# Shaping a minibinder against GrpB

The target was glutamate-rich protein GrpB from the Bacillaceae, and the sequence used may represent a single domain of it. Its binding site was mostly helical, mixing aromatic and aliphatic side chains with several arginines and lysines.

Target sequence: MHIYIYNSDEWRNNILFRDFLISHEWARKEYRELKERLAITYAFDRVSYTKAKAPFIRKILELARIQ

The starting design was a 94-residue minibinder with four helices: QNYFNASLILFAKKLSYFEPPLKNDPEFQNDLKNAKAFVKKLEKDPGSVSSSEVESAKLDLDFIADKALDAQLKLANGSPEAKKEFDVLKQKFQ

Structure prediction before any mutation:
């Protein structure tokens, strides 16, 4: 099951996310602020930190696919 | 497990595209070196690594890619597309 998540789609999604943030200042600001909050909340818990970023990443990927 | 490992190996090999902005960052280079060494071990001897080691490596690779993204974003400046994007989003919320 998770094999399909980590195939070419994972790489493609990483590129789309990166390219969207490079092109959109508002998204960069939101991601930076999110990471700052999560670093305080999950200072010693990389798993929870990474999980908490997922909703934002999904939002950006949806916007990137529309454009 | 086999296709999962192959996907992880491919992802680690493609991380090299993110590496140039941090070429002279010793912490990043060490983290990248360790992740590549683990993936090489996984590729050559899958039986030598546990499922939890593979999951940990995924987390490390995601973190490395995000650090490289931060470096690339520091090079980025505002652009005319920021205005266009605001106008598009404004229409969607209206």
């Amino acid at each position: 099951m998770h094999i399909y998540i980590y195939n070419s789609d994972e790489w493609r999604n990483n590129i789309l996310f990166r390219d969207f943030l490079i092109s959109h200042e508002w998204a960069r600001k939101e991601y930076r602020e999110l990471k700052e909050r999560l670093a305080i909340t999950y200072a010693f818990d990389r798993v929870s930190y990474t999980k908490a970023k997922a909703p934002f990443i999904r939002k950006i990927l949806e916007l990137a696919r529309i454009q | 497990q086999n296709y999962f490992n192959a996907s992880l190996i491919l992802f680690a090999k493609k991380l090299s595209y993110f590496e140039p902005p941090l070429k002279n960052d010793p912490e990043f280079q060490n983290d990248l070196k360790n992740a590549k060494a683990f993936v090489k071990k996984l590729e050559k001897d899958p039986g030598s690594v546990s499922s939890s080691e593979v999951e940990s490596a995924k987390l490390d690779l995601d973190f490395i890619a995000d650090k490289a993204l931060d470096a690339q974003l520091k090079l980025a400046n505002g652009s005319p597309e920021a205005k266009k994007e605001f106008d598009v989003l404004k229409q969607k919320f209206q």

Binder helix 1 lay against the target's N-terminal region, around W11 and N14. Helix 3 ran past target R46, K35 and Y31 to a patch formed by F17, L21 and I22. All structures and changes in binding described here came from computation, and none was checked by experiment. Each step mutated the baseline, meaning the best design so far, and was judged against it.

## Helix 4 and the surroundings of target W11

Step 1 combined E85A and L89I and was predicted to be neutral. Both positions sat on binder helix 4, with no lasting contact to the target before or after. The binder shifted its pose, but removing a charge and reshaping a hydrophobic side chain brought no advantage, so the baseline stayed.

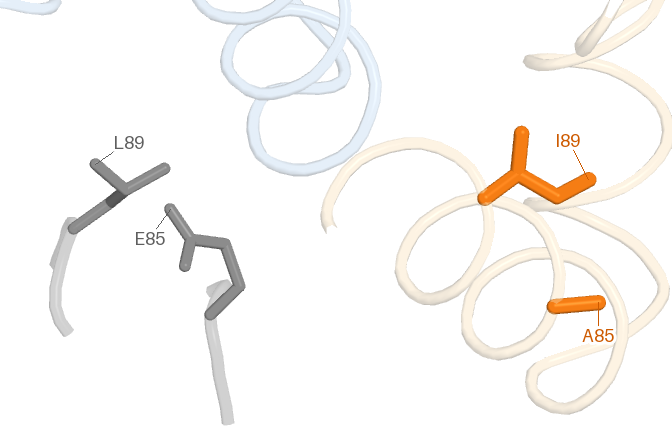
Binder mutations E85A and L89I, with the old binder laid onto the new pose, old side chains in gray and new ones in orange; target residues, blue in close-ups, are too distant to appear here. In every panel, a dashed line is a polar contact in that particular model; a bond that most other predictions lack is treated as absent in the text.

In step 2, K14M and A76I together were also predicted to be neutral. Methionine on helix 1 rested against target W11 as the lysine had, while isoleucine on helix 3 packed against target I22, which alanine had only grazed. As the pose moved, however, binder F18 lost its contact with W11. Gain and loss may have cancelled, and neither mutation was kept.

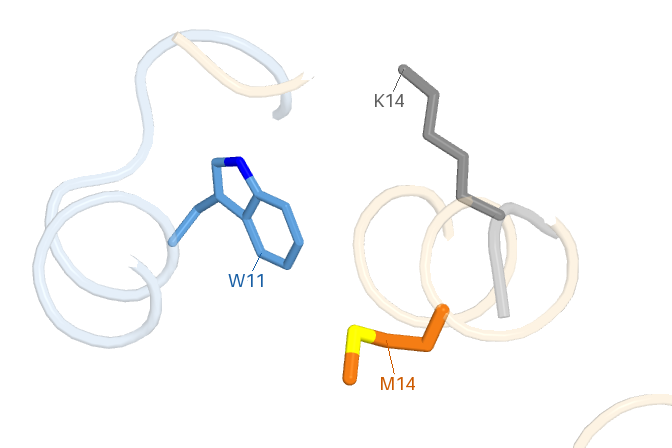
K14M beside target W11, with the old binder laid onto the new pose.

The prediction for step 3, Y3F with E81M, was neutral. Neither position, on helices 1 and 4 respectively, engaged the target consistently in either form. The binder moved and its S7 came away from target Y6, at no evident net cost. The baseline was unchanged.

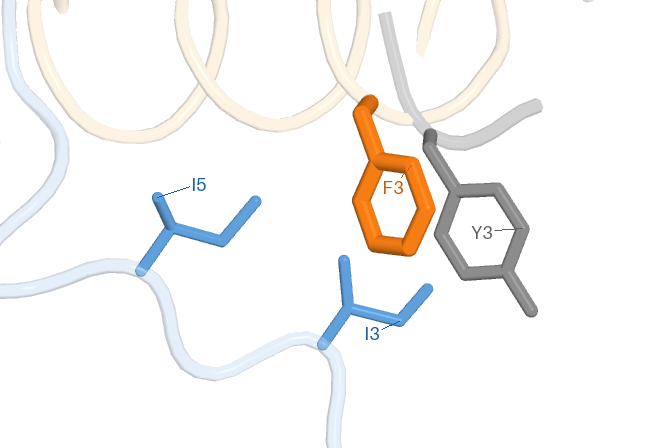
Y3F with target I3 and I5.

Step 4 made Y17F alone, which was predicted to be neutral. The helix 1 tyrosine had leaned on target W11, whereas phenylalanine, lacking the hydroxyl, held no stable contact. That particular contact therefore seemed dispensable, though the baseline kept its tyrosine.

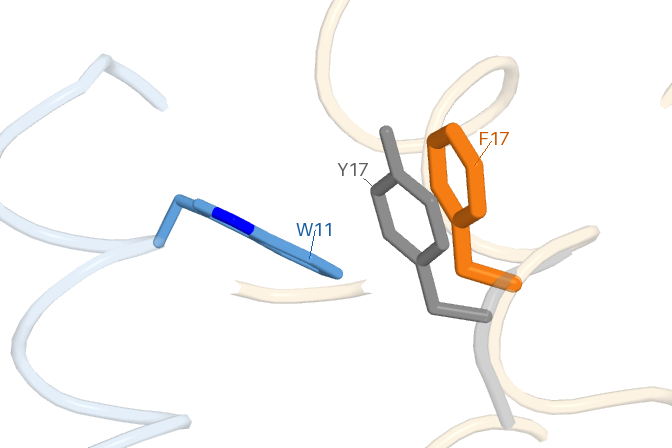
Y17F near target W11.

K14F, in step 5, was predicted to be neutral and was set aside. The new ring packed against target W11, as lysine and methionine had, suggesting that any of these side chains offered enough nonpolar surface. In the shifted pose, binder E27 and D31 formed salt bridges with target R46, while binder S7 left target Y6 and binder F18 left target W11 and R18.

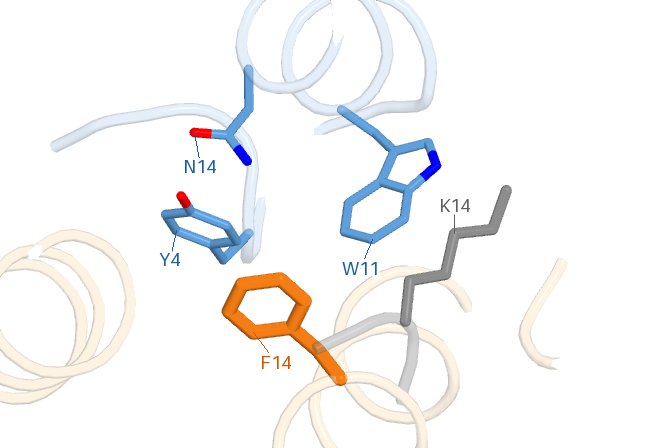
K14F among target Y4, W11 and N14.

## Helix 3 and the target's basic side chains

Step 6 introduced N77Q, with a neutral predicted effect. Asparagine on helix 3 had scarcely reached target R28, and the longer glutamine lay against it. The pose also changed, separating binder S7 from target Y6. The extra reach did not earn a place in the baseline.

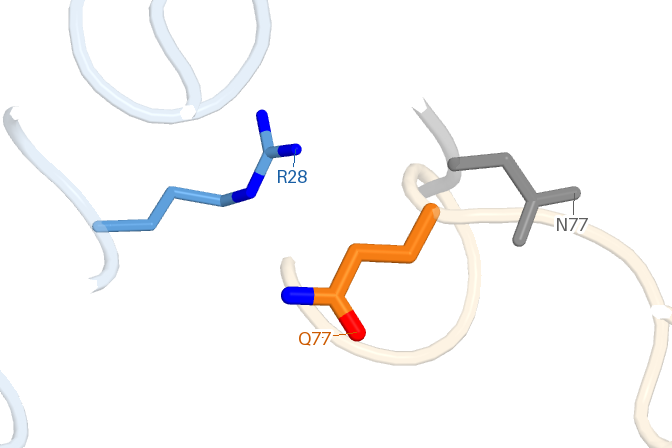
N77Q next to target R28.

Step 7 paired F11Y with D70K and was predicted to be strongly deleterious. Binder F11 had nestled against target W11 and N14, and binder D70 had formed a salt bridge with target K35. The variant could not be placed reliably on the target and was dropped. A lysine facing K35 would plausibly turn attraction into repulsion, and a hydroxyl at position 11 might be costly to bury, but the step could not separate these effects.

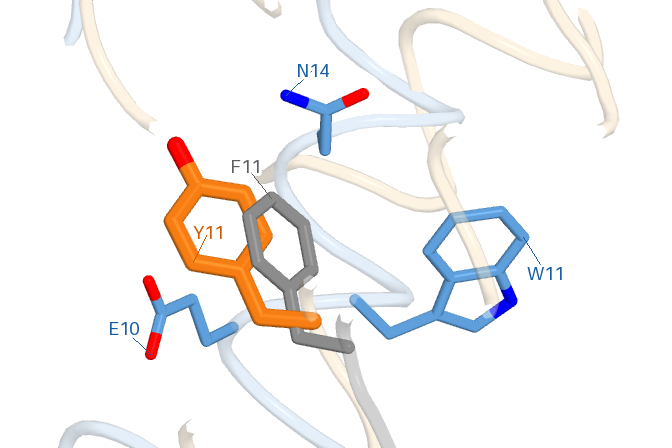
F11Y with target E10, W11 and N14, the variant laid onto the earlier design's pose.

Y17E and L59Q, tried in step 8, were predicted to be deleterious and were not kept. Binder Y17 had touched target W11, and binder L59 had packed against target R46 and V47. No dependable pose emerged with the polar replacements. Since step 4 had lost the Y17 contact harmlessly, suspicion fell on removing the leucine, although a new negative charge at position 17 could also have mattered.

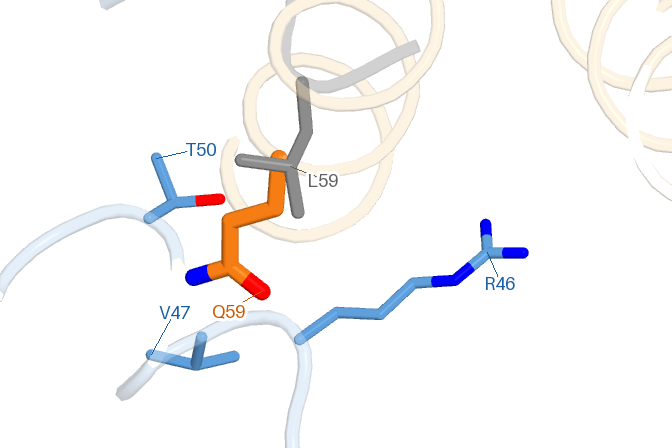
L59Q with target R46, V47 and T50.

## The target's N-terminal region and binder helix 1

Step 9 combined K58I with L89I and was predicted to be strongly beneficial. Lysine 58 on helix 3 had lacked a steady partner, but isoleucine packed against target I3, while position 89 remained out of contact. The binder settled differently, with its F11 reaching target Y6 and its N77 hydrogen bonding to target R28 and the backbone of I22. In exchange, binder F11, F18 and F63 lost their respective contacts with target N14, R18 and R46.

K58I was the likelier cause, since a branched hydrocarbon suits a nonpolar neighbor and L89I had been part of a neutral pair in step 1. It was never tested alone, however. Both mutations entered the baseline.

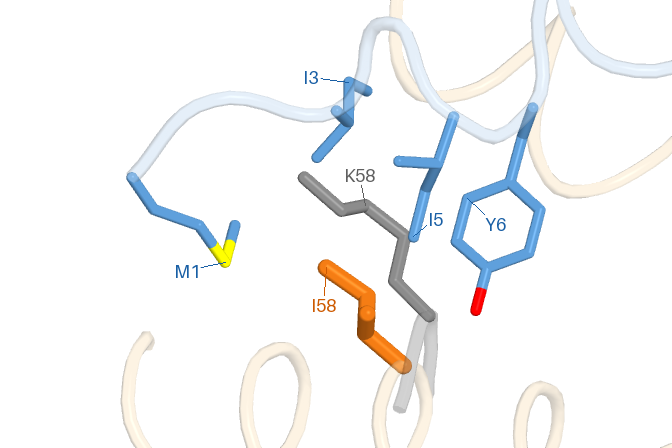
K58I among target M1, I3, I5 and Y6.

For step 10, F18W plus N77D, the prediction was deleterious. Binder F18 had touched target W11, and tryptophan extended this to M1, N14, I15 and R18. Aspartate 77 traded the asparagine's hydrogen bonds for salt bridges with target R28 and R32. Other contacts appeared too, but binder L59 parted from target V47, binder D66 stopped packing against target Y31, and binder Q72 lost its hydrogen bond to target R18. The new interactions may have displaced more useful ones, and the pair was discarded.

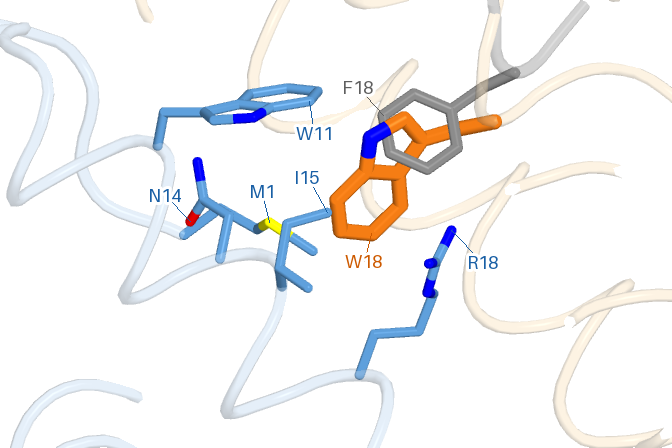
F18W against target M1, W11, N14, I15 and R18.

Step 11, L15Y, was predicted to be strongly deleterious. The helix 1 leucine had made no persistent contact, and tyrosine only brushed target N14. Binder N77 lost its hydrogen bond to the target I22 backbone, while binder F63 and D66 picked up target R46 and K53. These changes did not explain so large a penalty; perhaps the bigger ring fitted poorly within the binder. Leucine stayed.

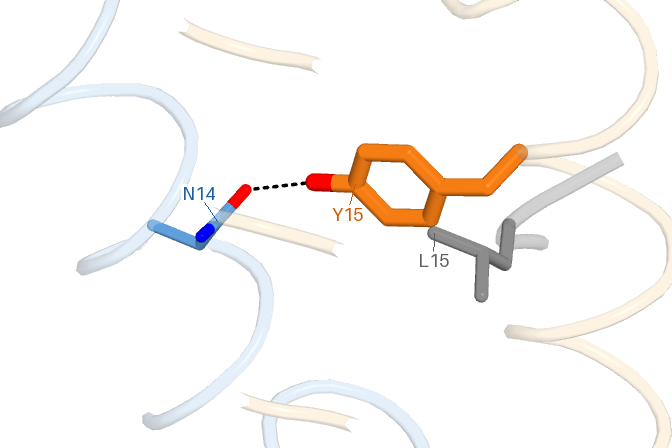
L15Y beside target N14.

A strongly deleterious prediction followed for L8R in step 12. This helix 1 leucine had made only glancing contact with target Y6, yet the arginine variant had no trustworthy pose. A long, charged side chain may have disturbed nonpolar packing at the interface or within the binder's fold. It was not carried forward.

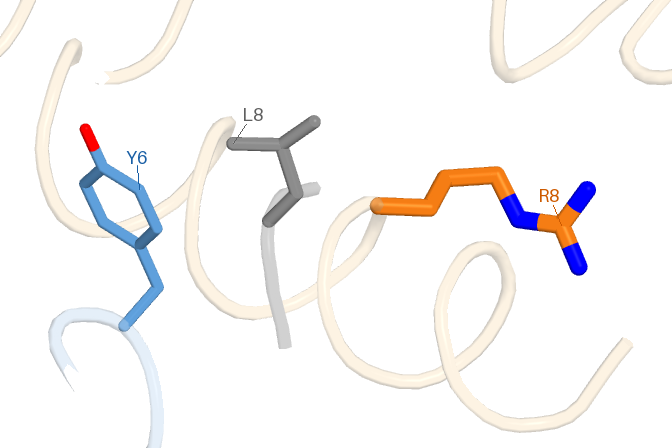
L8R near target Y6, with the variant laid onto the earlier design's pose.

Step 13 tested V54I on helix 3, and it was predicted to be deleterious. Neither side chain held on to the target, and the one change in contacts was that binder F18 regained target R18. That left the result unexplained, and the baseline retained valine.

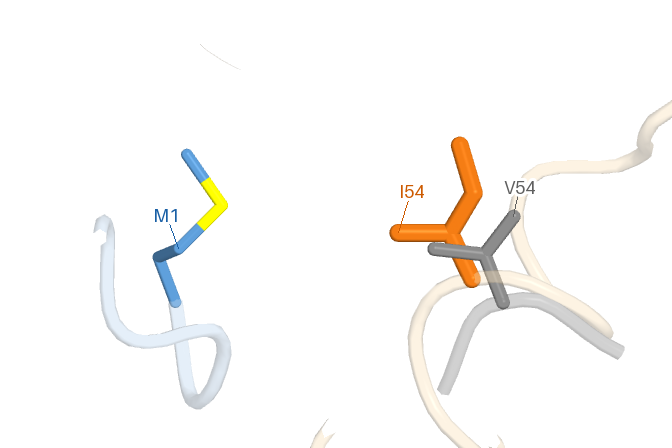
V54I with target M1.

## Along helix 3, from target R46 to I22

D60S, in step 14, was predicted to be beneficial. Aspartate had formed a salt bridge with target R46, whereas serine made no regular contact. R46 paired with D31 on binder helix 2 instead, and binder F11 gained packing against target E10 and N14, although binder S7 left target Y6. Removing the acid may have freed the arginine for a partner that allowed a better overall fit. The serine joined the baseline.

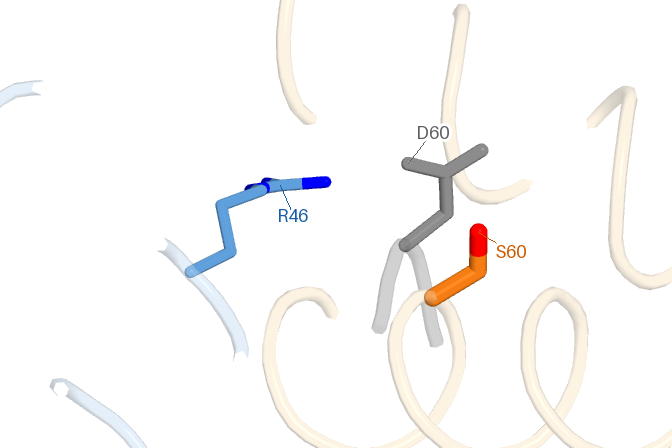
D60S near target R46.

Step 15 brought P20E and N77F, together predicted to be beneficial. Position 20 on helix 1 stayed clear of the target in both forms. At position 77, a hydrogen bond to the target I22 backbone gave way to packing against I22 and R28. An aromatic ring can cover both an aliphatic side chain and the hydrocarbon stem of an arginine, which may have suited this patch better than the polar residues tried earlier. Replacing proline could also have helped helix 1, so the credit belonged to the pair, and both were kept.

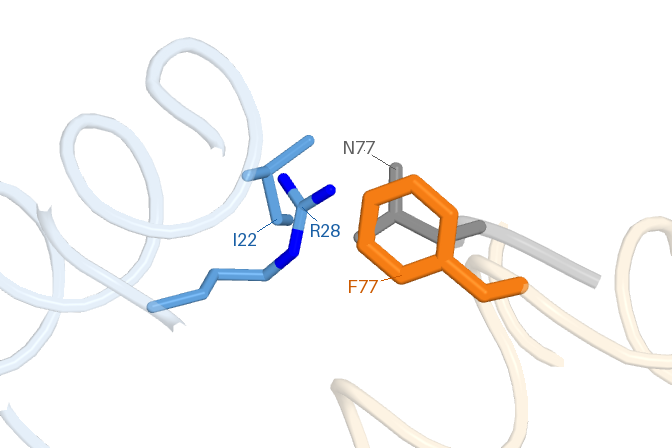
N77F against target I22 and R28.

In step 16, F4L with D70F was predicted to be strongly deleterious. Binder F4 had no stable target contact by then, while binder D70 still paired with target K35. The variant yielded no reliable pose and was rejected. As in step 7, losing that salt bridge was a plausible cause, though each time another mutation had come with it.

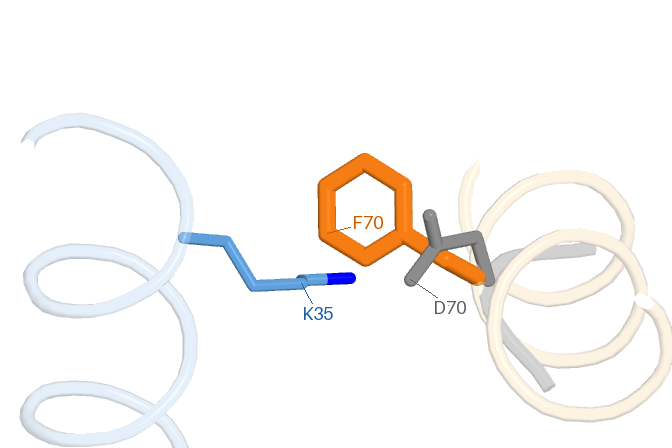
D70F beside target K35, with the variant laid onto the earlier design's pose.

Step 17 joined I58V to L69D, and the predicted effect was strongly deleterious. Binder I58 had come to rest against target Y4, and binder L69 lay on target F17 and R18. The variant could not be positioned with confidence. Aspartate might seem a match for R18, but it would put a charge against the F17 ring and remove leucine's nonpolar surface. The shorter valine may also have loosened the packing at Y4. Neither was adopted.

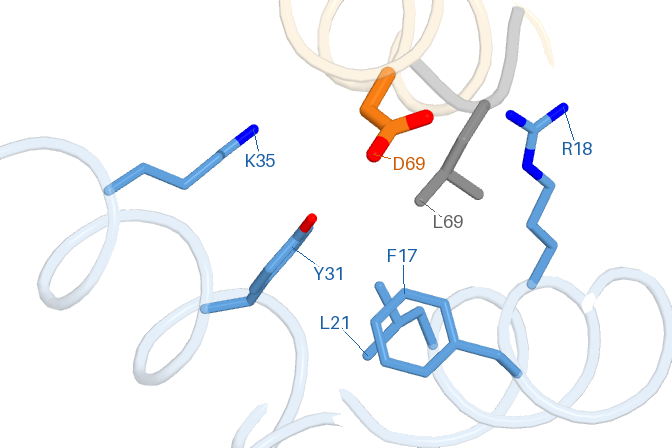
L69D among target F17, R18, L21, Y31 and K35.

## The whole interface

The best design overall came from step 15 and carried P20E, K58I, D60S, N77F and L89I. It had a confidently modelled interface and was predicted to bind far better than the starting design.

Final sequence: QNYFNASLILFAKKLSYFEEPLKNDPEFQNDLKNAKAFVKKLEKDPGSVSSSEVESAILSLDFIADKALDAQLKLAFGSPEAKKEFDVIKQKFQ

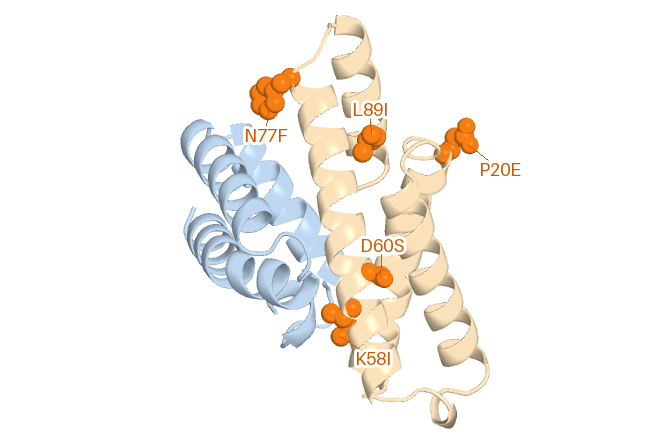
The final complex, with the target in pale blue, the binder in pale orange and the side chains that differ from the start as orange spheres.

The predictions favored a binder whose helix 3 offered nonpolar side chains on either side of an acidic center. At one end, binder I58 met the target's I3 and Y4 region, and binder L59 and F63 covered target R46, V47 and Y49. At the other, binder L69, L73, A76 and F77 lay across target F17, R18, L21, I22 and R28, supported by F86 from helix 4. Between them, binder D66 and D70 paired with target K35, and D66 also hydrogen bonded to target Y31.

Around target W11, the favored design placed binder F11, K14, L15 and F93, with position 14 tolerating methionine or phenylalanine as well. Near target R46, the predictions preferred a small, uncharged serine at binder position 60, leaving the salt bridge to D31.

They disfavored arginine at binder position 8, tyrosine at 15 and isoleucine at 54, even though the original residues had little or no target contact when replaced. Paired mutations argued, less directly, against polar replacements for L59 and L69 and against losing the acid at 70. Extra contacts alone did not ensure better predicted binding, and the favored designs added nonpolar packing while preserving the charge pairing at target K35.